The target is a heterokaryon incompatibility domain-containing protein from Dikarya.

Target sequence: MWLLNTKTLKLEEHVDPAAIKYAILSHTWEEDEVSFRDISDLDLAKRKAGFTKIAKTCRLARSRGIRLAWVDTCCIDKSSSAELSEAINSMFQWYKLSAVCFAYLSDFVIRSPDRSSRVRESFFEIADEDAFKRCKWFTRGWTLQELIAPKIVEFYDSSWGLVGTKSQLPEILESITRIPLQVLLNSSKLQSTIVAVKMSWAAQRQTKRIEDRAYSLLGIFDINMPLIYGEGAKAFRRLQEEIVKETNDLSLHGIGSPYLTTPVNNVTSI

Starting minibinder: MLSPREQARRAFVDIFAAAAEEIAENDGELSEYSRFILSTGLLLAEKIGGFPESLEETARELREYLNR

Here is the predicted structure of the unmutated complex.
């Protein structure tokens, strides 16, 4: 696992994420992101628009005494198919093991005149709930894992002002995502969640640049499968087969039940 | 808390509603991701005992859509 040193902005390789303390960024990708290759040359990296997110993430981590940070754009060597496959299969666990997840809402603005990083005195007073609900962050498949897996998620607006935390915003997050409070606050509850319910959360991800991101659901369904980069739509079929297989296993443990007096259709096509 | 059966019923309503909304908003189109979500939901319903009667017509229409 590659991690940024939050003081030097240099990459360090670590073998056991469970043995180290790090912060993790959750964001929507935009133009001019700093890649793994770019971060090795800080003069180049600093000229890219995406550098601000890295610098702010590292500053926030340092303010908490956290020496290391992970950012998917620059901490994954995408030129290595083995490292990319490992990152995709490990991403839920890397978010789960983080000390804190910073969720950056690039399209959200706190309407308070005081836009400092502190939370307004009315706890979680989001002046425009409709604007919060429409953030692109909630529409991406990857952010499903990035919301559920970490124990601590802090939401930041476009100006890096603190909006609130996952534990402080449970009702609005449940309203947006349909994820029950019990799951939001304790990711171990995923193992007892009905597969159809997990699928319904994925369905709430309405705007998707996702053909390359079919793997974003692996951690939600606790699936590990070989990644064949460039397989396109075949990734979805392989993932579907694993999800359906796991439903059979859960049905054997007594979670399946009939919902109709007559089966709708016994012959199913993809 | 809701029973497992009722939780599954609500989940299928949400899956079908999301697909129908995207089709209506995107000029009859579903993305590859949304096709995956919908087709998986239809398969899961079969494996866990089918749909409530109130969803049978909608499920039939959406399955026909996927087969176009």

All structures and binding effects here were computed rather than measured, so they could be mistaken.

## Step 1: A11S, F36D, G49Q, F51A

Scoring of A11S, F36D, G49Q and F51A against the target placed the variant far below the parent, the starting design, in predicted binding. No reliable complex emerged. Binder Phe36 had nestled among the target's Met199, Leu217, Phe236, Leu239, Gln240 and Ile243. Burying a charged aspartate in that mostly oily pocket was the likeliest problem, though the other replacements may have contributed.

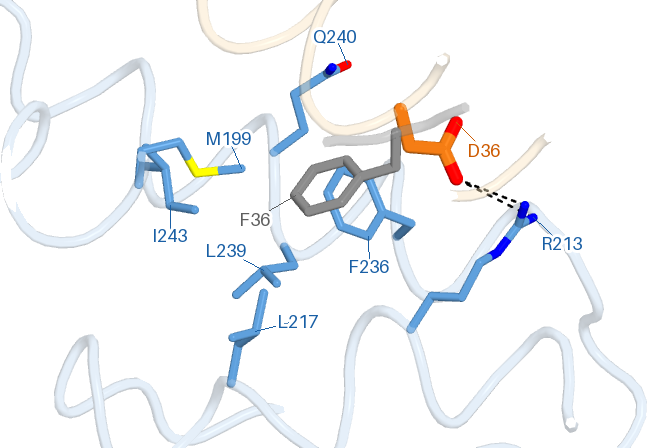
F36D near target Met199, Phe236 and Leu239, with the old side chain gray, the new one orange and target residues blue. These views use one predicted model apiece and draw its polar contacts as dashes; the discussion ignores those that don't recur across predictions.

## Step 2: Y33F

Introduced into the parent, Y33F produced essentially no net change in predicted binding. Binder Tyr33 had rested against target Ala202 and Phe236 and hydrogen-bonded to the Ala202 backbone. Phenylalanine lost that bond but kept both neighbours and, in a shifted pose, reached target Arg213 and Leu217. The hydroxyl seemed dispensable, perhaps because extra packing compensated.

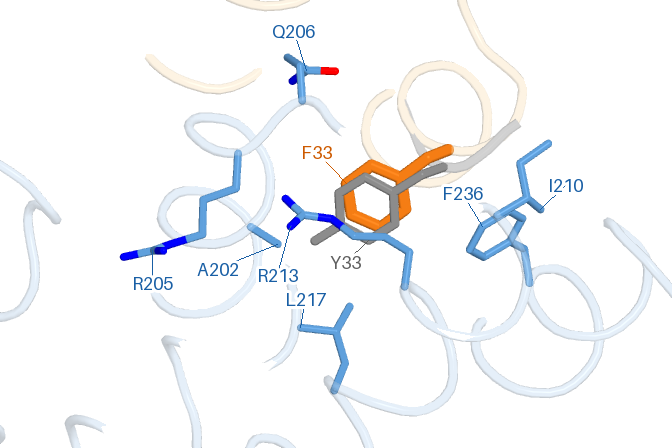
Y33F with target Ala202, Arg213, Leu217 and Phe236.

## Step 3: A18Q

With A18Q engineered into the binder, the target was predicted to find it a practically unchanged partner. Glutamine leaned on target Ala203 just as alanine had. As the pose adjusted, binder Glu32 picked up target Ala233, while binder Lys47 lost its hydrogen bond to target Asn248. Position 18 apparently had room for a longer side chain.

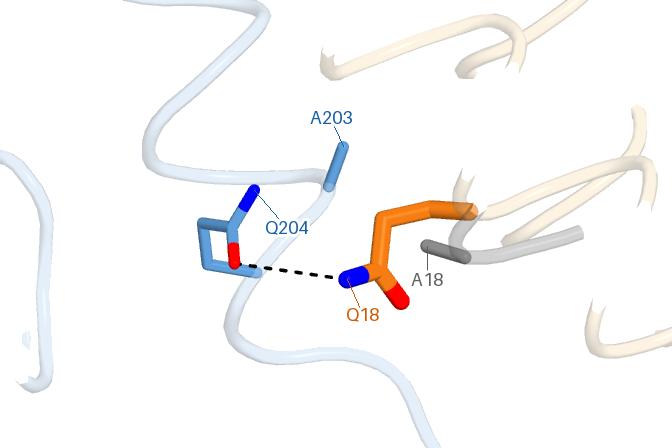
A18Q beside target Ala203 and Gln204.

## Step 4: A8S, D14H, I15E, G49P

The A8S, D14H, I15E and G49P replacements severely compromised predicted affinity and left no trustworthy pose. In the parent, Asp14 formed a salt bridge with target Arg178, and Ile15 lay against target Met199 and Ser200. Histidine removed the negative charge that suited the arginine, while glutamate put one where a hydrophobic side chain had fitted. Either could have hurt, as could a rigid proline in place of the binder's loop glycine.

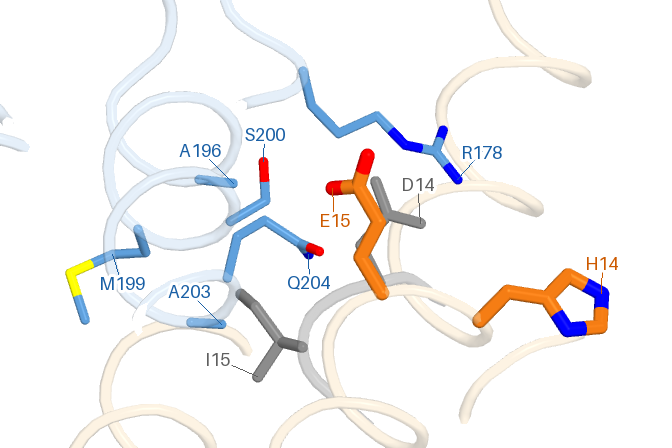
I15E and D14H laid onto the parent's pose, near target Arg178, Met199 and Ser200.

## Step 5: Q7S, F51H

The Q7S, F51H variant lost predicted affinity. Gln7, in the binder's first helix, had pressed against target Ile194, whereas the shorter serine only grazed Ile194 and Val197. The binder shifted, trading contacts with target Ala203 and Val244 for new ones around Gln204. Neither residue at binder position 51 held a steady target contact, so any effect there was probably indirect.

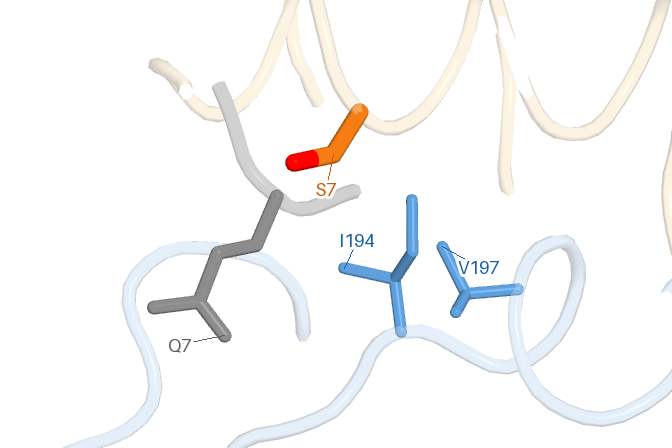
Q7S beside target Ile194 and Val197.

## Step 6: R5Y, A11Y, T40E, E53F

Scoring of R5Y, A11Y, T40E and E53F put predicted binding far below the parent's, with no credible docking. Binder Ala11 had sat snugly against target Ala196 and Val197, where tyrosine probably would not fit. Binder Thr40 had touched target Met199 and hydrogen-bonded to Gln240, a mixed job poorly suited to a longer, charged glutamate. These two were the main suspects, although neither was tested alone.

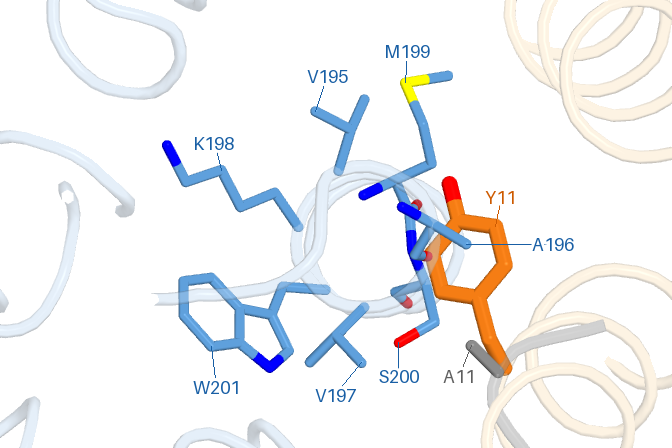
A11Y laid onto the parent's pose, near target Ala196, Val197 and Ser200.

## Step 7: A8V, Y33I, E56A, R63Y

Introduced together, A8V, Y33I, E56A and R63Y produced a large loss in predicted binding, and no pose could be trusted. Of the binder residues replaced, only Tyr33 had made substantial target contact. Branched isoleucine may have been unable to cover target Ala202 and Phe236 as a flat ring did. The other replacements could also have disturbed the binder's fold.

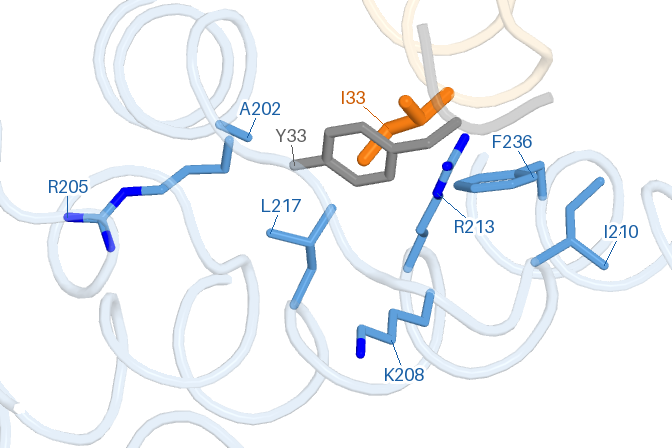
Y33I with target Ala202, Arg213 and Phe236.

## Step 8: A8W, E21T, Y33M, K47L

With A8W, E21T, Y33M and K47L built in, the binder became a looser partner in the prediction. Its Trp8 gained packing against target Ile194 and Ala196. Its Met33 reached target Arg213, Leu217 and Phe236 but let go of Ala202, and its Leu47 touched target Thr247 and Asn248 without lysine's hydrogen bond. The new hydrophobic contacts apparently did not repay what the combination gave up.

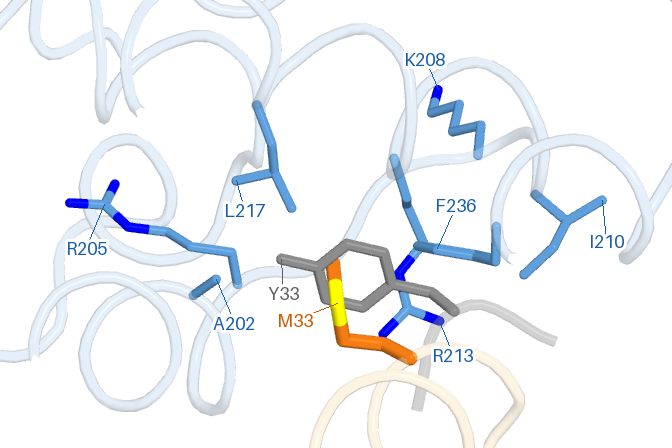
Y33M with target Ala202, Arg213, Leu217 and Phe236.

## Step 9: A18K

The A18K replacement boosted predicted affinity, and this variant became the parent. Alanine had sat against target Ala203, while lysine only brushed Ala203, Gln204 and Gln206. Those light contacts did not explain the gain, which may have come from the accompanying shift in pose.

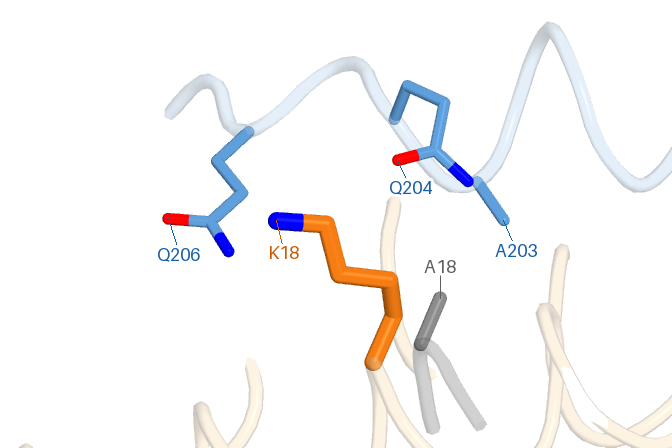
A18K near target Ala203, Gln204 and Gln206.

## Step 10: A8E, I48S

The A8E, I48S variant gained predicted affinity, and both replacements were carried forward. Binder Glu8 only skimmed target Ile194 and Ala196. Binder Ile48 had no steady target contact in this parent, and neither did serine. The pose moved, settling binder Lys18 against target Ala203 but bringing binder Arg10 near the like-charged target Arg178. Again, the contacts offered no clear explanation.

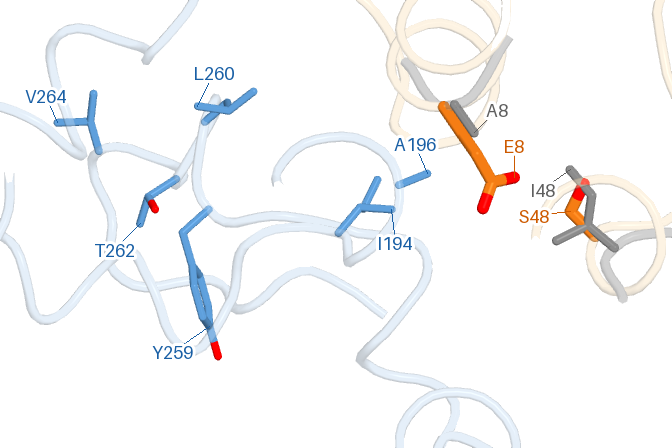
I48S and A8E with target Ile194, Ala196 and Tyr259.

## Step 11: A11S, Y33H, S34E, L43F

Scoring of A11S, Y33H, S34E and L43F placed predicted binding far below the parent's, without a dependable pose. Serine and histidine made the binder more polar where it had met target Ala196 and Val197, and Ala202 and Phe236, respectively. Phenylalanine added bulk where binder Leu43 had fitted against target Gln240 and Val244. A11S had also appeared in step 1, but never alone, so its own cost stayed unknown.

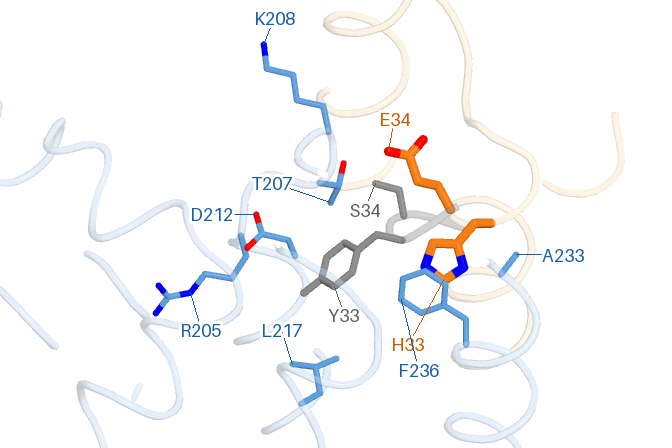
Y33H and S34E laid onto the parent's pose, near target Arg205, Leu217 and Phe236.

## Step 12: R5K

Introduced into the parent, R5K produced no appreciable change in predicted binding and was not kept. Neither side chain engaged the target steadily, and the positive charge was preserved. Contacts elsewhere reshuffled, with binder Tyr33 reaching target Arg213 and binder Lys18 easing off target Ala203, to little net effect.

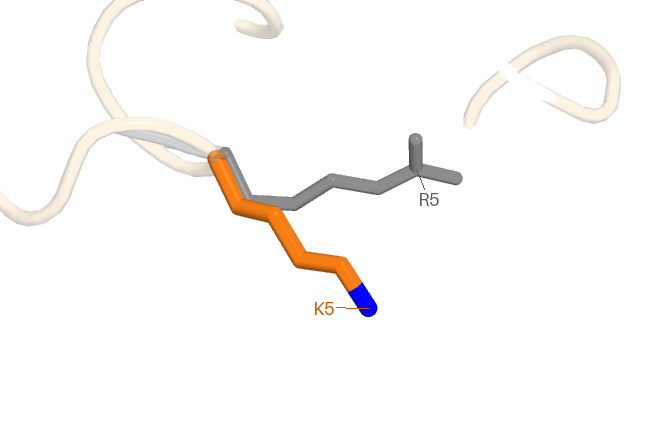
R5K, with no target residue close enough to draw.

## Step 13: K18L, E32D, Y33W, L44I

With K18L, E32D, Y33W and L44I engineered in, the target was predicted to find the binder a tighter partner, and this became the parent. Binder Trp33 spread its larger ring across target Ala202, Arg213 and Phe236, and hydrogen-bonded to the backbone of Ala203 instead of Ala202. Tryptophan suited a site offering both nonpolar surface and a backbone partner.

Binder Ile44 kept leucine's contacts with target Val195 and Thr247 and added the hydrophobic Ile243 and Val244. Binder Asp32 added target Ala233, and binder Leu18 rested on target Gln204. The shifted pose gained packing at target Arg178, Pro180 and Ile194 while giving up some elsewhere. No single replacement could be credited.

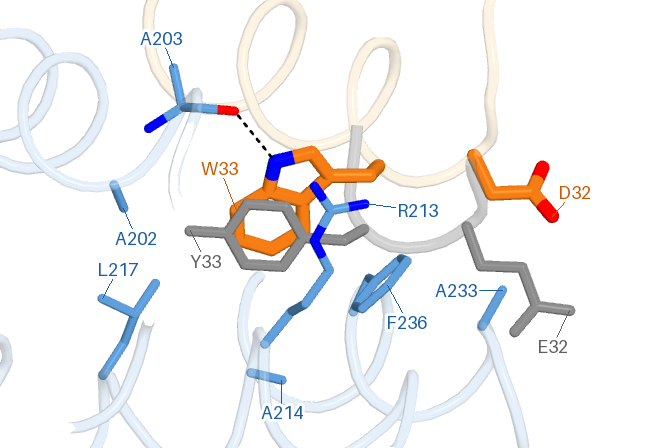
Y33W and E32D with target Ala202, Ala203, Arg213, Ala233 and Phe236.

## Step 14: L2D, F36L, I37V, K47D

The L2D, F36L, I37V and K47D replacements badly compromised predicted affinity, and no convincing complex formed. Leucine and valine shrank the binder's Phe36 and Ile37, which both bore on target Met199, so they may have left gaps in the interface core. Aspartate reversed the charge of binder Lys47 and could not donate its hydrogen bond to target Asn248.

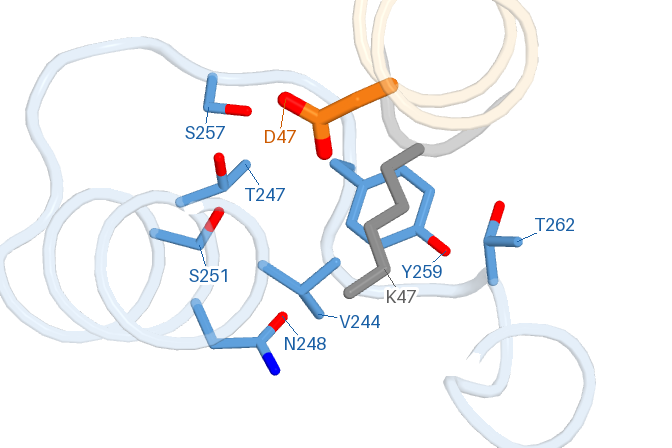
K47D laid onto the parent's pose, near target Val244, Thr247 and Asn248.

## Step 15: L18K, W33Y

The L18K, W33Y variant lost predicted affinity. Binder Tyr33 bonded to the target's Ala202 backbone again but no longer packed against Phe236, and binder Lys18 made only glancing contact with target Ala203 and Gln204. Step 13's new contacts at target Arg178, Pro180 and Ala233 also disappeared. This partial reversal suggested that Trp33, Leu18 or both had contributed to that step's gain.

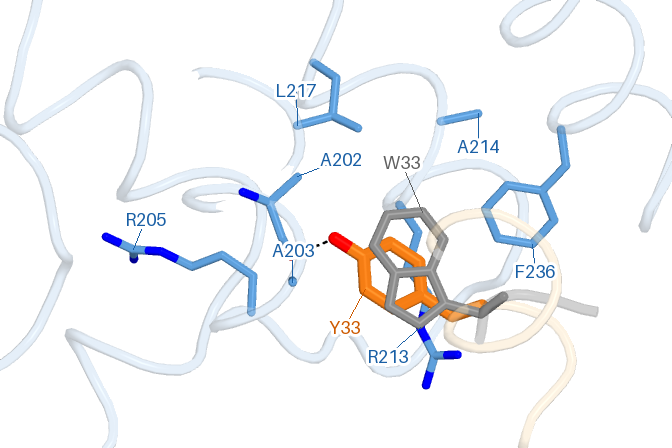
W33Y with target Ala202, Ala203, Arg213 and Phe236.

## Step 16: P4E, W33Y, L43I, S48I

Scoring of P4E, W33Y, L43I and S48I left predicted binding far below the parent's, with no reliable pose. Tyrosine had still allowed docking in step 15, so it was unlikely to be the whole cause. Binder Leu43 had lain against target Val244 and Val267, and isoleucine's different branching may have spoiled that fit. The binder's Pro4 and Ser48 had hardly reached the target.

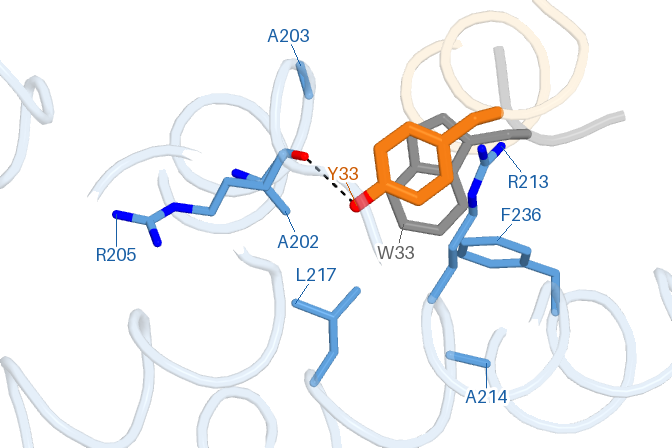
W33Y near target Ala202, Arg213 and Phe236.

## Step 17: I37T

Introduced alone, I37T produced a large loss in predicted binding. Binder Ile37 had packed against target Met199 and Ala203, which threonine scarcely reached. New contacts with target Thr262 and Val244 in the shifted pose did not compensate. Threonine is branched like isoleucine but smaller and polar, so this patch appeared to need nonpolar bulk.

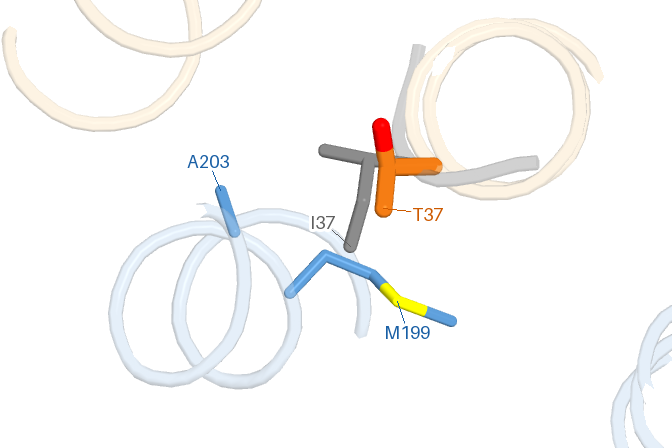
I37T beside target Met199 and Ala203.

## What the predictions favored

The best design came from step 13 and far surpassed the start in predicted binding, with a confidently modelled interface. It carried A8E, A18L, E32D, Y33W, L44I and I48S.

Final sequence: MLSPREQERRAFVDIFALAAEEIAENDGELSDWSRFILSTGLLIAEKSGGFPESLEETARELREYLNR

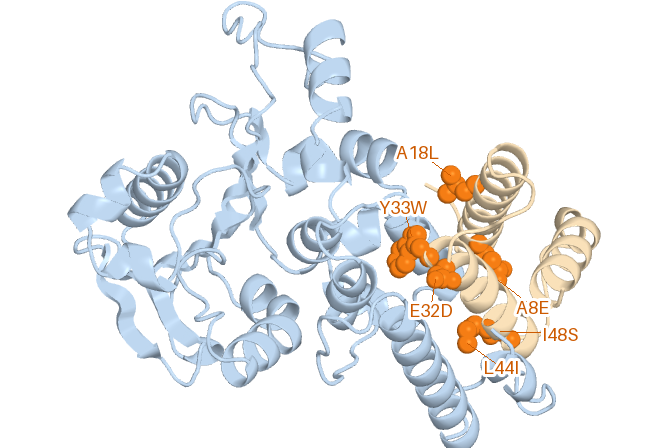
The final complex, with the target pale blue, the binder pale orange and side chains that differ from the start as orange spheres.

The predictions favored a hydrophobic core on the binder's second helix. Ile37 against target Met199 and Ala203 had the most direct support. Beside it, Phe36 filled the pocket at target Phe236 and Leu239, while Leu43 and Ile44 covered target Val244 and its neighbours. Binder position 33 did best with a large aromatic ring, with tryptophan in the best design. Binder Ser39 and Thr40 supplied hydrogen bonds to target Gln240, and Lys47 one to Asn248.

On the binder's first helix, the favored design kept a small Ala11 against target Val197, a hydrophobic Ile15 against target Met199 and an acidic Asp14 opposite target Arg178. Binder position 18 accepted varied side chains. The changes to avoid were smaller or polar residues in the core, buried charges and bulk at position 11, though apart from I37T these warnings rested on combined replacements.